Scientist: Which surface of the target, a CENP-V/GFA domain-containing protein, does this antibody Fv cover?

Target: MNMIKGSCLCGGIHYSSHLSALSTAVCHCSDCQKQTGSAFSVNLLVHAQGFMVEGSSLGCYSKAGGSGLPVKRYFCTRCGSALYSEISAMPGLLAVKAGTLVQPANPTPDMHLWCASARPWVVIDRALPCFEQAPTE

Starting Fv: VH: QVQLVQSGAEVKKPGASVKVSCKGSGYTTKYMLIHWVRQAPGQRLEWIGEIDDHKDDTKYNQKFKGRVTLTVDISASTAYMELSSLRSEDTAVYYCARVSPLIGRIINIWGQGTLVTVSS VL: DVVMTQSPLSLPVTPGEPASISCRSSQSFDKEDDRNYLNWYLQKPGQSPQLLIYGTMFRFSGVPDRFSGSGSGTDFTLKISRVEAEDVGVYYCMQTQPPPITFGQGTKVEIK

Co-folded model of the target and the binder:
């Protein structure tokens, strides 16, 4: 039984996992703003273990994140959909872009990351943890 | 690094109250969701309750109904557990503990423990 | 309240040998959300508890791969493939759903 499923806009890339997601984070960093073309990205944090990706159009762009460690951002080269990121500062985890999910259909945020970079017009739920940068743990 | 540092050991008489402090350091945010757990000699760990540091949202184990109060001083990054009407069976090591937000609210950081001894 | 029952309560071991600790819950957990409902902790002598396994089977960061967790329904197991001297202490299982949070009795692992 797959607990996580998703695809890009053109349908050429599919991903899945039989393991449940850990949490949902809204990331306000400037790299996420550029990659998504939005004020923030919404990320389902999942185990890299058990995560399967299929399709021939998967591209990757690697850049040092705010921590100085690499962030690999995976996307569809055919349709441009941002699919997931591998964050070296969070080993063993992937950040799946919630806009590409089929399942779960409606994840809700648990936290906000990189709030120091948040656009001033974005309203952040004050009942949620808001980290100025990445959580330190 | 994230740490929780608790107040020192206490000796109390039956009927008294005790207030244990739990100070957090190393956080990049002031949000704290703190659990309290105790362990009496030779017994299992026992959950007392939890408190969220940015809202007045506390949950208590019904076993301690009416005797425990959890509070937070947000400006000091310090959580408190007060247990009143102490009995000899309240002798235990009391722990505060914090959850990890990334892995789904799992308790992962524990204070060093505070021994509370209730003796006549 | 969910009662968590550990077996054995005392586990003398020889270094290099495997060890296995059982944890049984008095009721089944929600199978649709296996996140955060069964965790394993180690309390080394003179120390506070430390997280080993969360979500039944996931090793916490820095935990050696000789530790593994498994289980479903009401029956859960922590295994140590080759016990080392530093593994001595009391092992606890813990459940978080449904509230209140409850712990097993603990399993004392010691060198014989």
């Amino acid at each position: 039984m797959n607990m996580i499923k998703g695809s890009c806009l053109c349908g050429g890339i599919h991903y899945s996992s039989h393991l449940s997601a850990l949490s949902t984070a809204v990331c306000h960093c400037s790299d996420c703003q550029k990659q998504t073309g939005s004020a923030f990205s919404v990320n389902l944090l999942v185990h890299a273990q058990g995560f399967m990706v299929e399709g021939s159009s998967l591209g990757c762009y690697s850049k040092a994140g705010g921590s100085g460690l690499p962030v690999k951002r995976y996307f569809c080269t055919r349709c441009g959909s941002a699919l997931y990121s591998e964050i070296s500062a969070m080993p063993g985890l992937l950040a799946v872009k919630a806009g590409t999910l089929v399942q779960p259909a409606n994840p809700t945020p648990d936290m906000h990351l990189w709030c120091a970079s948040a656009r001033p017009w974005v309203v952040i739920d004050r009942a949620l943890p808001c980290f100025e940068q990445a959580p330190t743990e | 690094q994230v740490q929780l540092v608790q107040s020192g050991a206490e000796v109390k008489k039956p009927g008294a109250s005790v207030k244990v402090s739990c100070k957090g350091s190393g956080y990049t945010t002031k949000y704290m969701l703190i659990h309290w757990v105790r362990q009496a000699p030779g017994q299992r760990l026992e959950w007392i309750g939890e408190i969220d540091d940015h809202k007045d949202d506390t949950k208590y184990n019904q076993k301690f109904k009416g005797r425990v109060t959890l509070t937070v001083d947000i400006s000091a990054s310090t959580a408190y557990m007060e247990l009143s009407s102490l009995r000899s069976e309240d002798t235990a090591v009391y722990y505060c503990a914090r959850v990890s937000p990334l892995i789904g609210r799992i308790i992962n950081i524990w204070g060093q423990g505070t021994l509370v001894t209730v003796s006549s | 309240d969910v009662v968590m029952t550990q077996s054995p309560l005392s586990l003398p071991v020889t270094p290099g040998e495997p060890a296995s600790i059982s944890c049984r819950s008095s009721q089944s957990f929600d199978k649709e959300d296996d996140r955060n409902y069964l965790n394993w902790y180690l309390q080394k002598p003179g120390q506070s508890p430390q997280l080993l396994i969360y979500g039944t089977m996931f090793r916490f960061s820095g935990v050696p791969d000789r530790f593994s967790g498994s289980g479903s329904g009401t029956d859960f197991t922590l295994k140590i493939s080759r016990v080392e001297a530093e593994d001595v202490g009391v092992y606890y299982c813990m459940q978080t759903q449904p509230p209140p949070i409850t712990f097993g009795q603990g399993t004392k692992v010691e060198i014989k």

Colleague: VH lies along the target's C-terminal loop, from A127 to E137, and reaches strand residues S23 and M111. VL covers the target's L19 to L22 and H47. Numbering is sequential along each chain. All structures and binding effects here are computed predictions, not experimental findings.

Scientist: After VH I103N, how well does the Fv bind?

Colleague: Far less well, by prediction. This CDR-H3 isoleucine only grazes target L22, and the asparagine variant has no reliable pose. A polar amide may suit that greasy neighbour poorly, though so light a contact hardly explains the size of the loss.

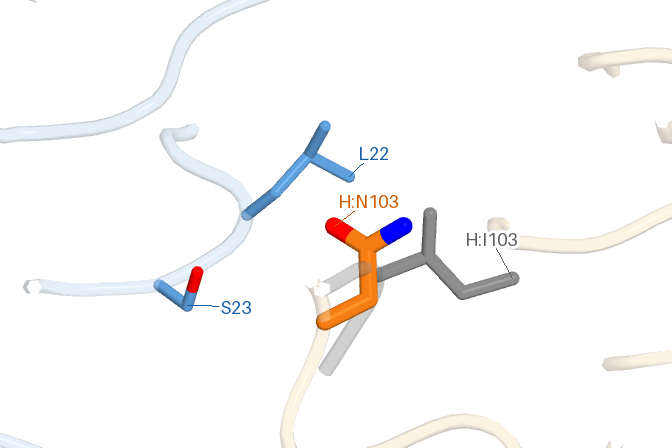
VH I103N near target L22 and S23, with the old side chain gray, the new one orange and target residues blue. In every panel, a dashed line is a polar contact in that particular model; the text follows the consensus of the predictions, so the two can differ.

Scientist: Is VL F58S predicted to strengthen or weaken binding?

Colleague: To weaken it. The CDR-L2 phenylalanine rests against target L19 and H47. Serine cannot be placed with confidence, and is presumably too small and polar to replace the ring.

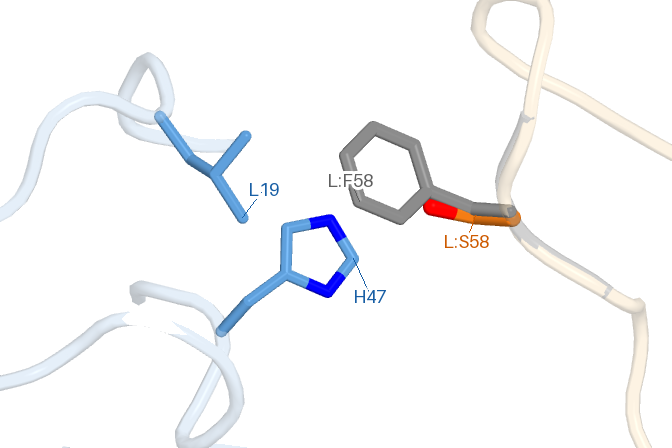
VL F58S, laid onto the earlier pose, with target L19 and H47.

Scientist: Is VH L102I with VL Y54R worth making?

Colleague: Probably not; binding is predicted to fall. VH L102, in CDR-H3, packs against target M111 and P135 while its backbone hydrogen-bonds to S23. Framework residue VL Y54 leans on target H47. The variant's pose is uncertain, and either the altered branching or the new charge could be responsible.

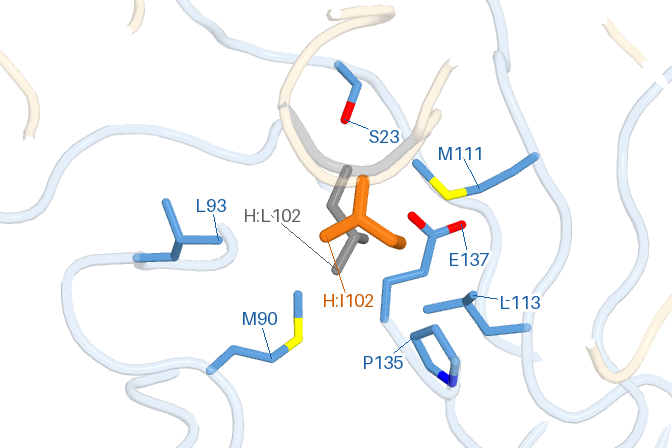
VH L102I with target residues including S23, M111 and P135.

Scientist: Does VH L102F with VL F58H do anything to binding?

Colleague: Yes, it greatly weakens predicted binding, leaving no dependable pose. One substitution adds bulk beside target M111 and P135, and the other puts a more polar ring by L19 and H47. This trial cannot separate their effects.

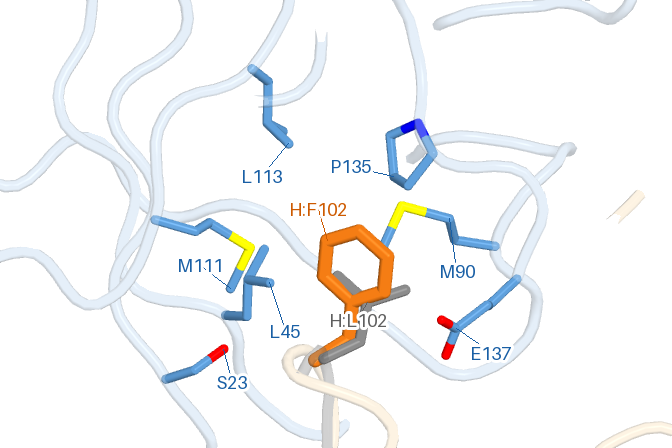
VH L102F with target residues including S23, L45, M111 and P135.

Scientist: How well does it bind after VH H54V with VL F58H?

Colleague: Less well, the prediction says. VH H54, in CDR-H2, touches target A127 and hydrogen-bonds to its backbone, a bond valine's side chain cannot make. But the VL ring changes too, and the new contacts are unresolved, so neither takes the blame alone.

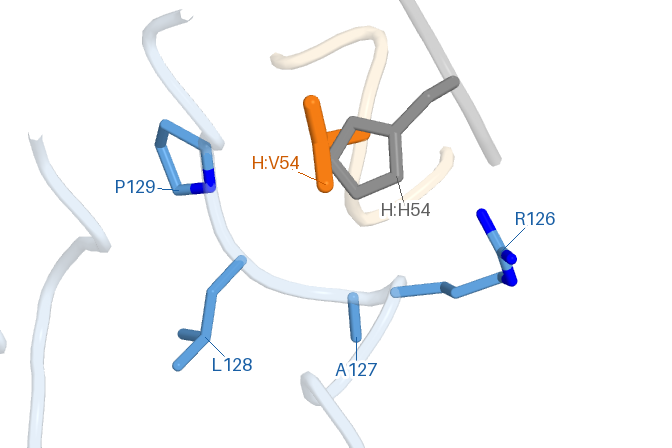
VH H54V beside target R126, A127, L128 and P129.

Scientist: Should VH L102H strengthen or weaken binding?

Colleague: It is predicted to weaken it. No trustworthy pose emerges, but target M111 and P135 offer a nonpolar surface that likely suits leucine better than a polar ring.

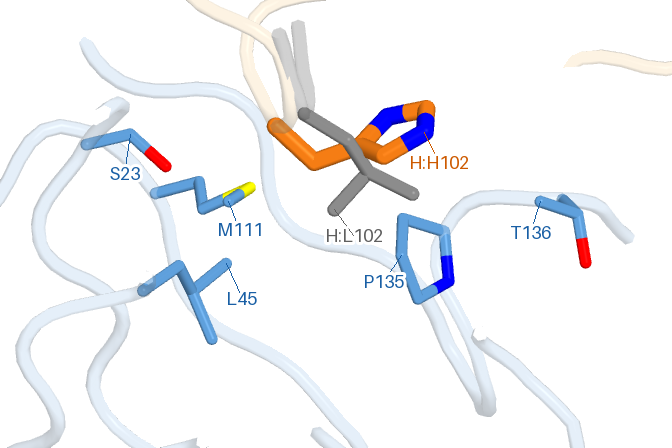
VH L102H with target S23, L45, M111, P135 and T136.

Scientist: What about VL F58H alone? Is it worthwhile?

Colleague: Probably not; a large loss is predicted, with no clear pose. As serine also loses, I infer that target L19 and H47 prefer a hydrophobic ring. This substitution could account for both earlier losses that include it, though the contacts don't explain why the pairing with VH H54V fares less badly.

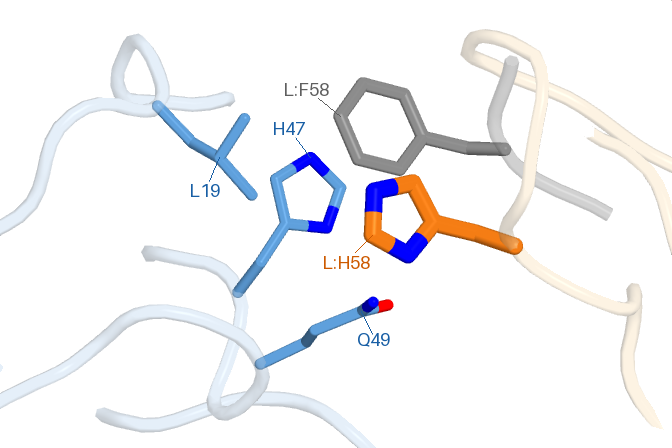
VL F58H with target L19, H47 and Q49.

Scientist: Does VH L102V with VH I103L affect binding at all?

Colleague: Yes, it strengthens predicted binding. VH V102 keeps the backbone bond to target S23 and the packing against M111 and P135. VH L103 still grazes target L22 and now brushes L93. Both remain aliphatic and may fit better together, but neither earns separate credit. Both carry forward, replacing the start as the best design so far.

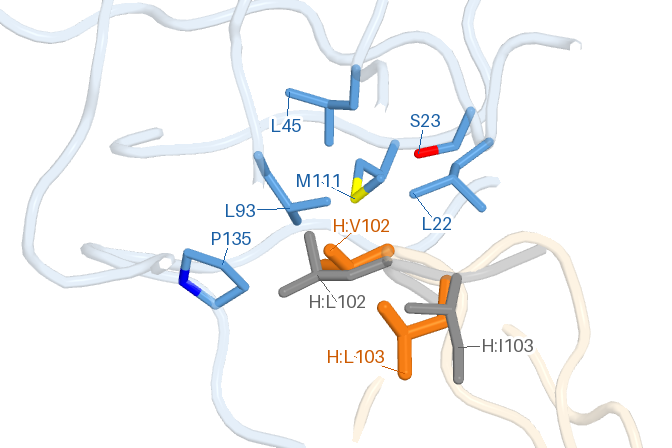
VH L102V and I103L with target L22, S23, L45, L93, M111 and P135.

Scientist: How does that design bind after VH G104Y with VH I109W?

Colleague: Far less well, by prediction. In CDR-H3, G104 skims target L22 and I109 rests on target E137. The variant has no settled pose, and either large ring might crowd the interface or reshape the loop.

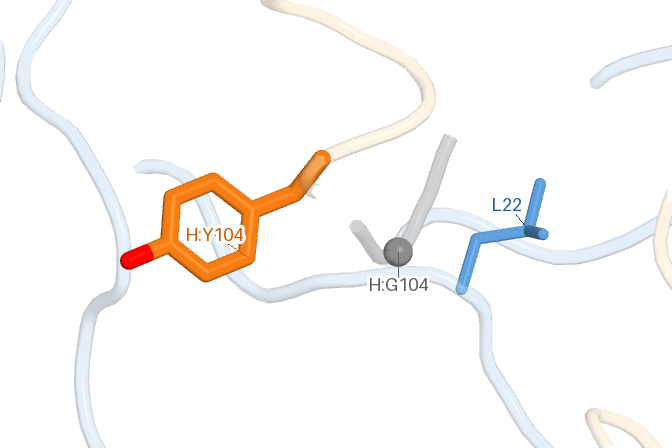
VH G104Y beside target L22.

Scientist: Which way does VH R98K with VH G104M move binding?

Colleague: Sharply down, according to the model. VH R98, also in CDR-H3, forms a salt bridge with target E137 at the start but scarcely reaches it in the best design so far. Lysine keeps the charge in a different shape, while methionine adds bulk near target L22. Without a reliable pose, the cause stays open.

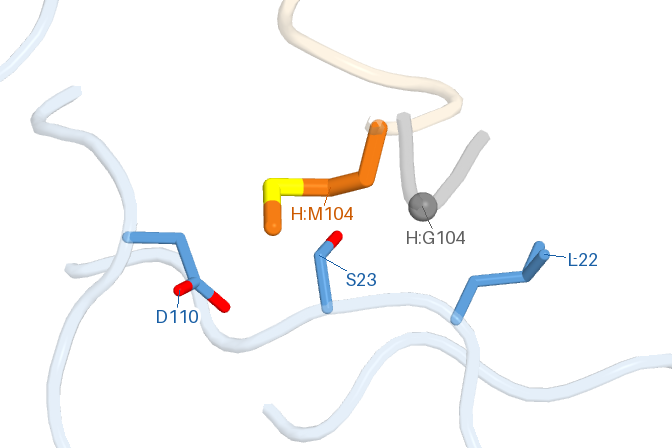
VH G104M with target L22, S23 and D110.

Scientist: Is VL N36M worth adding?

Colleague: Not for binding; little change is expected. This CDR-L1 position trades a glancing contact with target S20 for one with L22, while VL D33 gains a hydrogen bond to S20. These shifts may balance out, and the substitution is not kept.

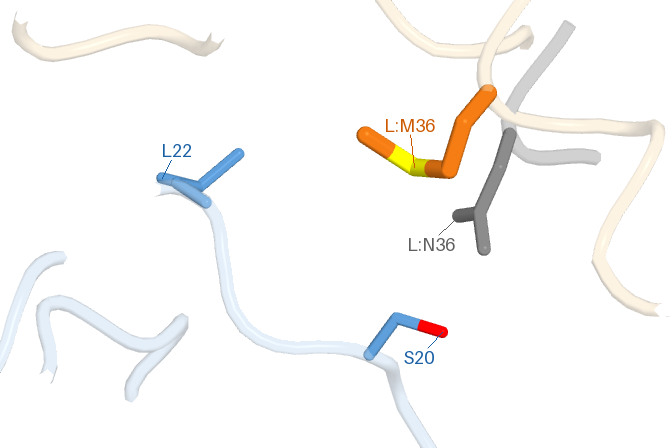
VL N36M with target S20 and L22.

Scientist: Does VH G104D make any difference?

Colleague: Yes, predicted binding drops steeply. Aspartate cannot be placed reliably, but it would bring a charge near the nonpolar target L22. Since the variants carrying tyrosine or methionine here also lose heavily, the loop may need glycine's small size or backbone freedom. Only this trial isolates the position, though.

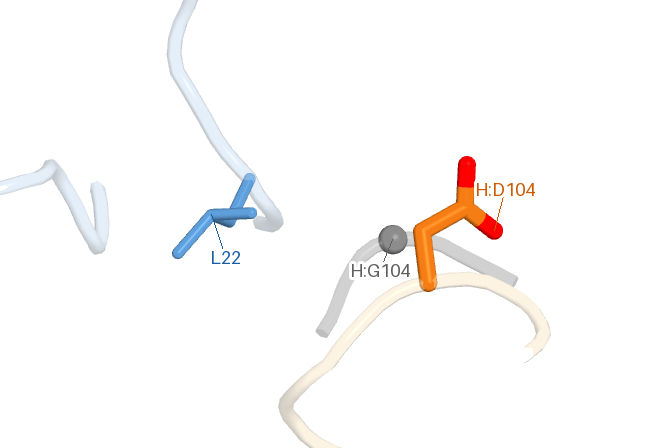
VH G104D beside target L22.

Scientist: After VH T28N with VH V102L, how well does it bind?

Colleague: Better than before, by prediction. In CDR-H1, T28 has no lasting target contact, whereas N28 packs against target F131 and T136. Its side chain hydrogen-bonds to the backbone of target A134, and its own backbone bonds to T136 and the backbone of E132. An amide suits a loop with exposed peptide groups.

The restored VH L102 keeps target S23 and P135 but packs against L45 in place of M111, and VH S100 regains a hydrogen bond to target E137. The asparagine's bonds are a plausible cause, although the trial does not isolate them. Both substitutions carry forward.

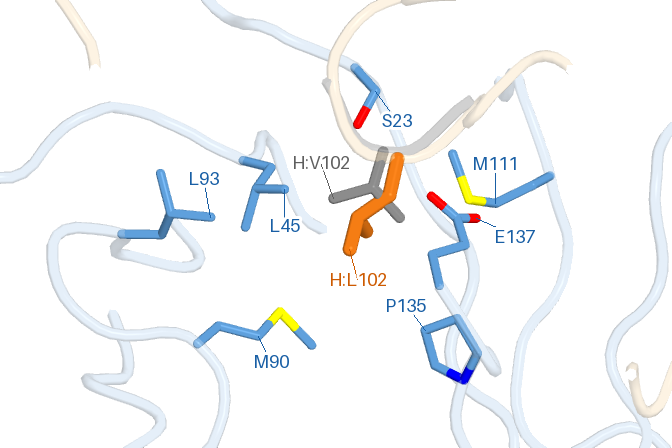
VH V102L with target residues including S23, L45, M111 and P135.

Scientist: Is VH N28L with VL Y54V expected to strengthen or weaken binding?

Colleague: To weaken it greatly, and the modelled pose is unreliable. Leucine lacks the amide that bonds to target A134, and valine lacks the ring that meets target H47. Either loss could matter, and neither substitution stays.

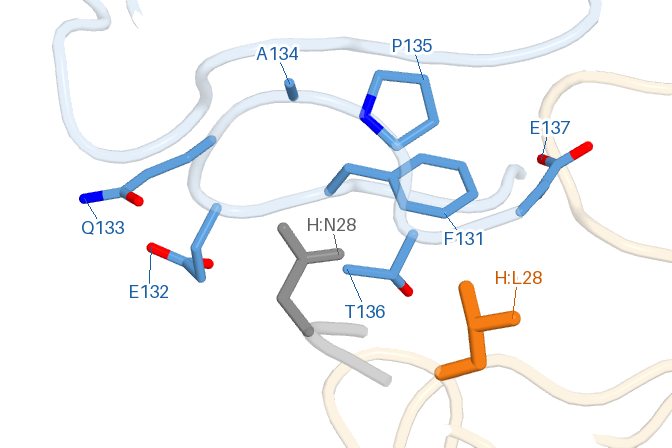
VH N28L, laid onto the earlier pose, with target F131 through E137.

Scientist: Would VH P101V be worth it?

Colleague: Probably, yes; a gain in binding is predicted. The CDR-H3 proline sits against target P129, F131 and E137. Valine packs against target M111 and P129, and its backbone hydrogen-bonds to E137. Proline has no backbone NH to donate, so supplying one may explain the gain. VH N28 also adds hydrogen bonds to target T136, and VH L102 recovers target M111. This becomes the best design so far.

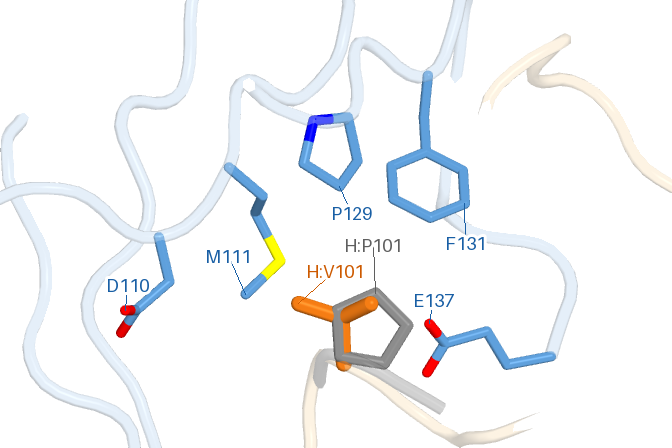
VH P101V with target D110, M111, P129, F131 and E137.

Scientist: Does VH G26L do anything to binding?

Colleague: Yes, it is predicted to weaken it. This CDR-H1 glycine just reaches target T136, while leucine makes no consistent contact. Nearby VH N28 loses some of its hydrogen bonds to T136, which suggests that the substitution shifts the loop. It is not kept.

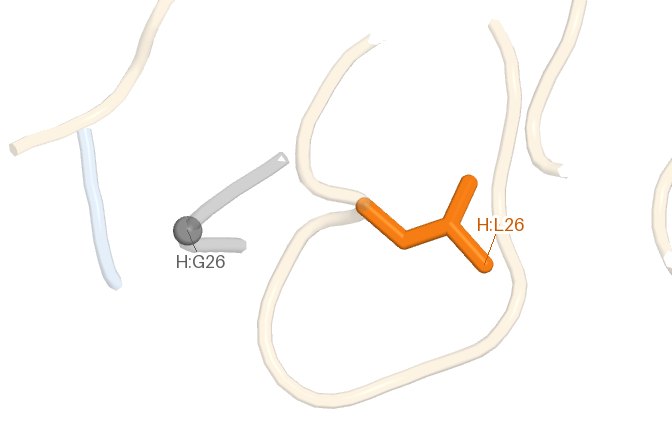
VH G26L, with the old binder laid onto the new pose and no target residue close enough to draw.

Scientist: Which design ranks best overall?

Colleague: The one with VH T28N, P101V and I103L, with leucine back at VH 102 and VL unchanged. It is predicted to bind far better than the start, and its interface is modelled with confidence.

Final Fv: VH: QVQLVQSGAEVKKPGASVKVSCKGSGYNTKYMLIHWVRQAPGQRLEWIGEIDDHKDDTKYNQKFKGRVTLTVDISASTAYMELSSLRSEDTAVYYCARVSVLLGRIINIWGQGTLVTVSS VL: DVVMTQSPLSLPVTPGEPASISCRSSQSFDKEDDRNYLNWYLQKPGQSPQLLIYGTMFRFSGVPDRFSGSGSGTDFTLKISRVEAEDVGVYYCMQTQPPPITFGQGTKVEIK

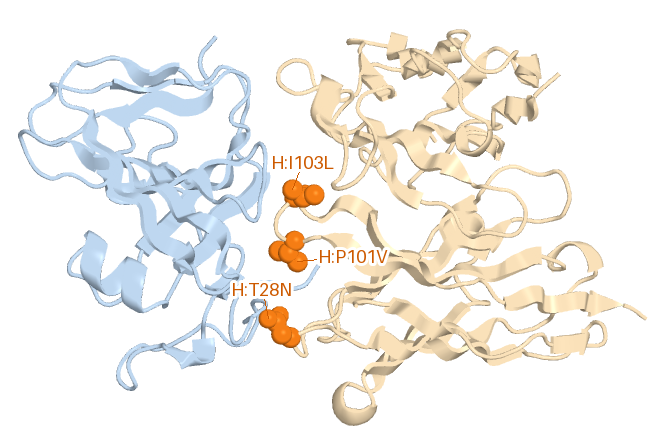
The whole final complex, with the target pale blue, the binder pale orange and side chains that differ from the start as orange spheres.

Scientist: So what does this target want from a binder?

Colleague: The predictions favor hydrogen bonds along its C-terminal loop, with nonpolar packing alongside. Asparagine at VH 28 engages target E132, A134 and T136, while VH S100 and the backbones of VH V101 and L102 hold target E137. They favor valine over proline at VH 101, and aliphatic side chains at VH 102 and 103, with leucine at both in the best design. They also favor keeping VL F58 against target L19 and H47, and probably VL Y54, though that changes only in paired trials.

They disfavor the polar replacements tried at VH 102, VH 103 and VL 58, and argue for leaving the glycines at VH 26 and 104 alone.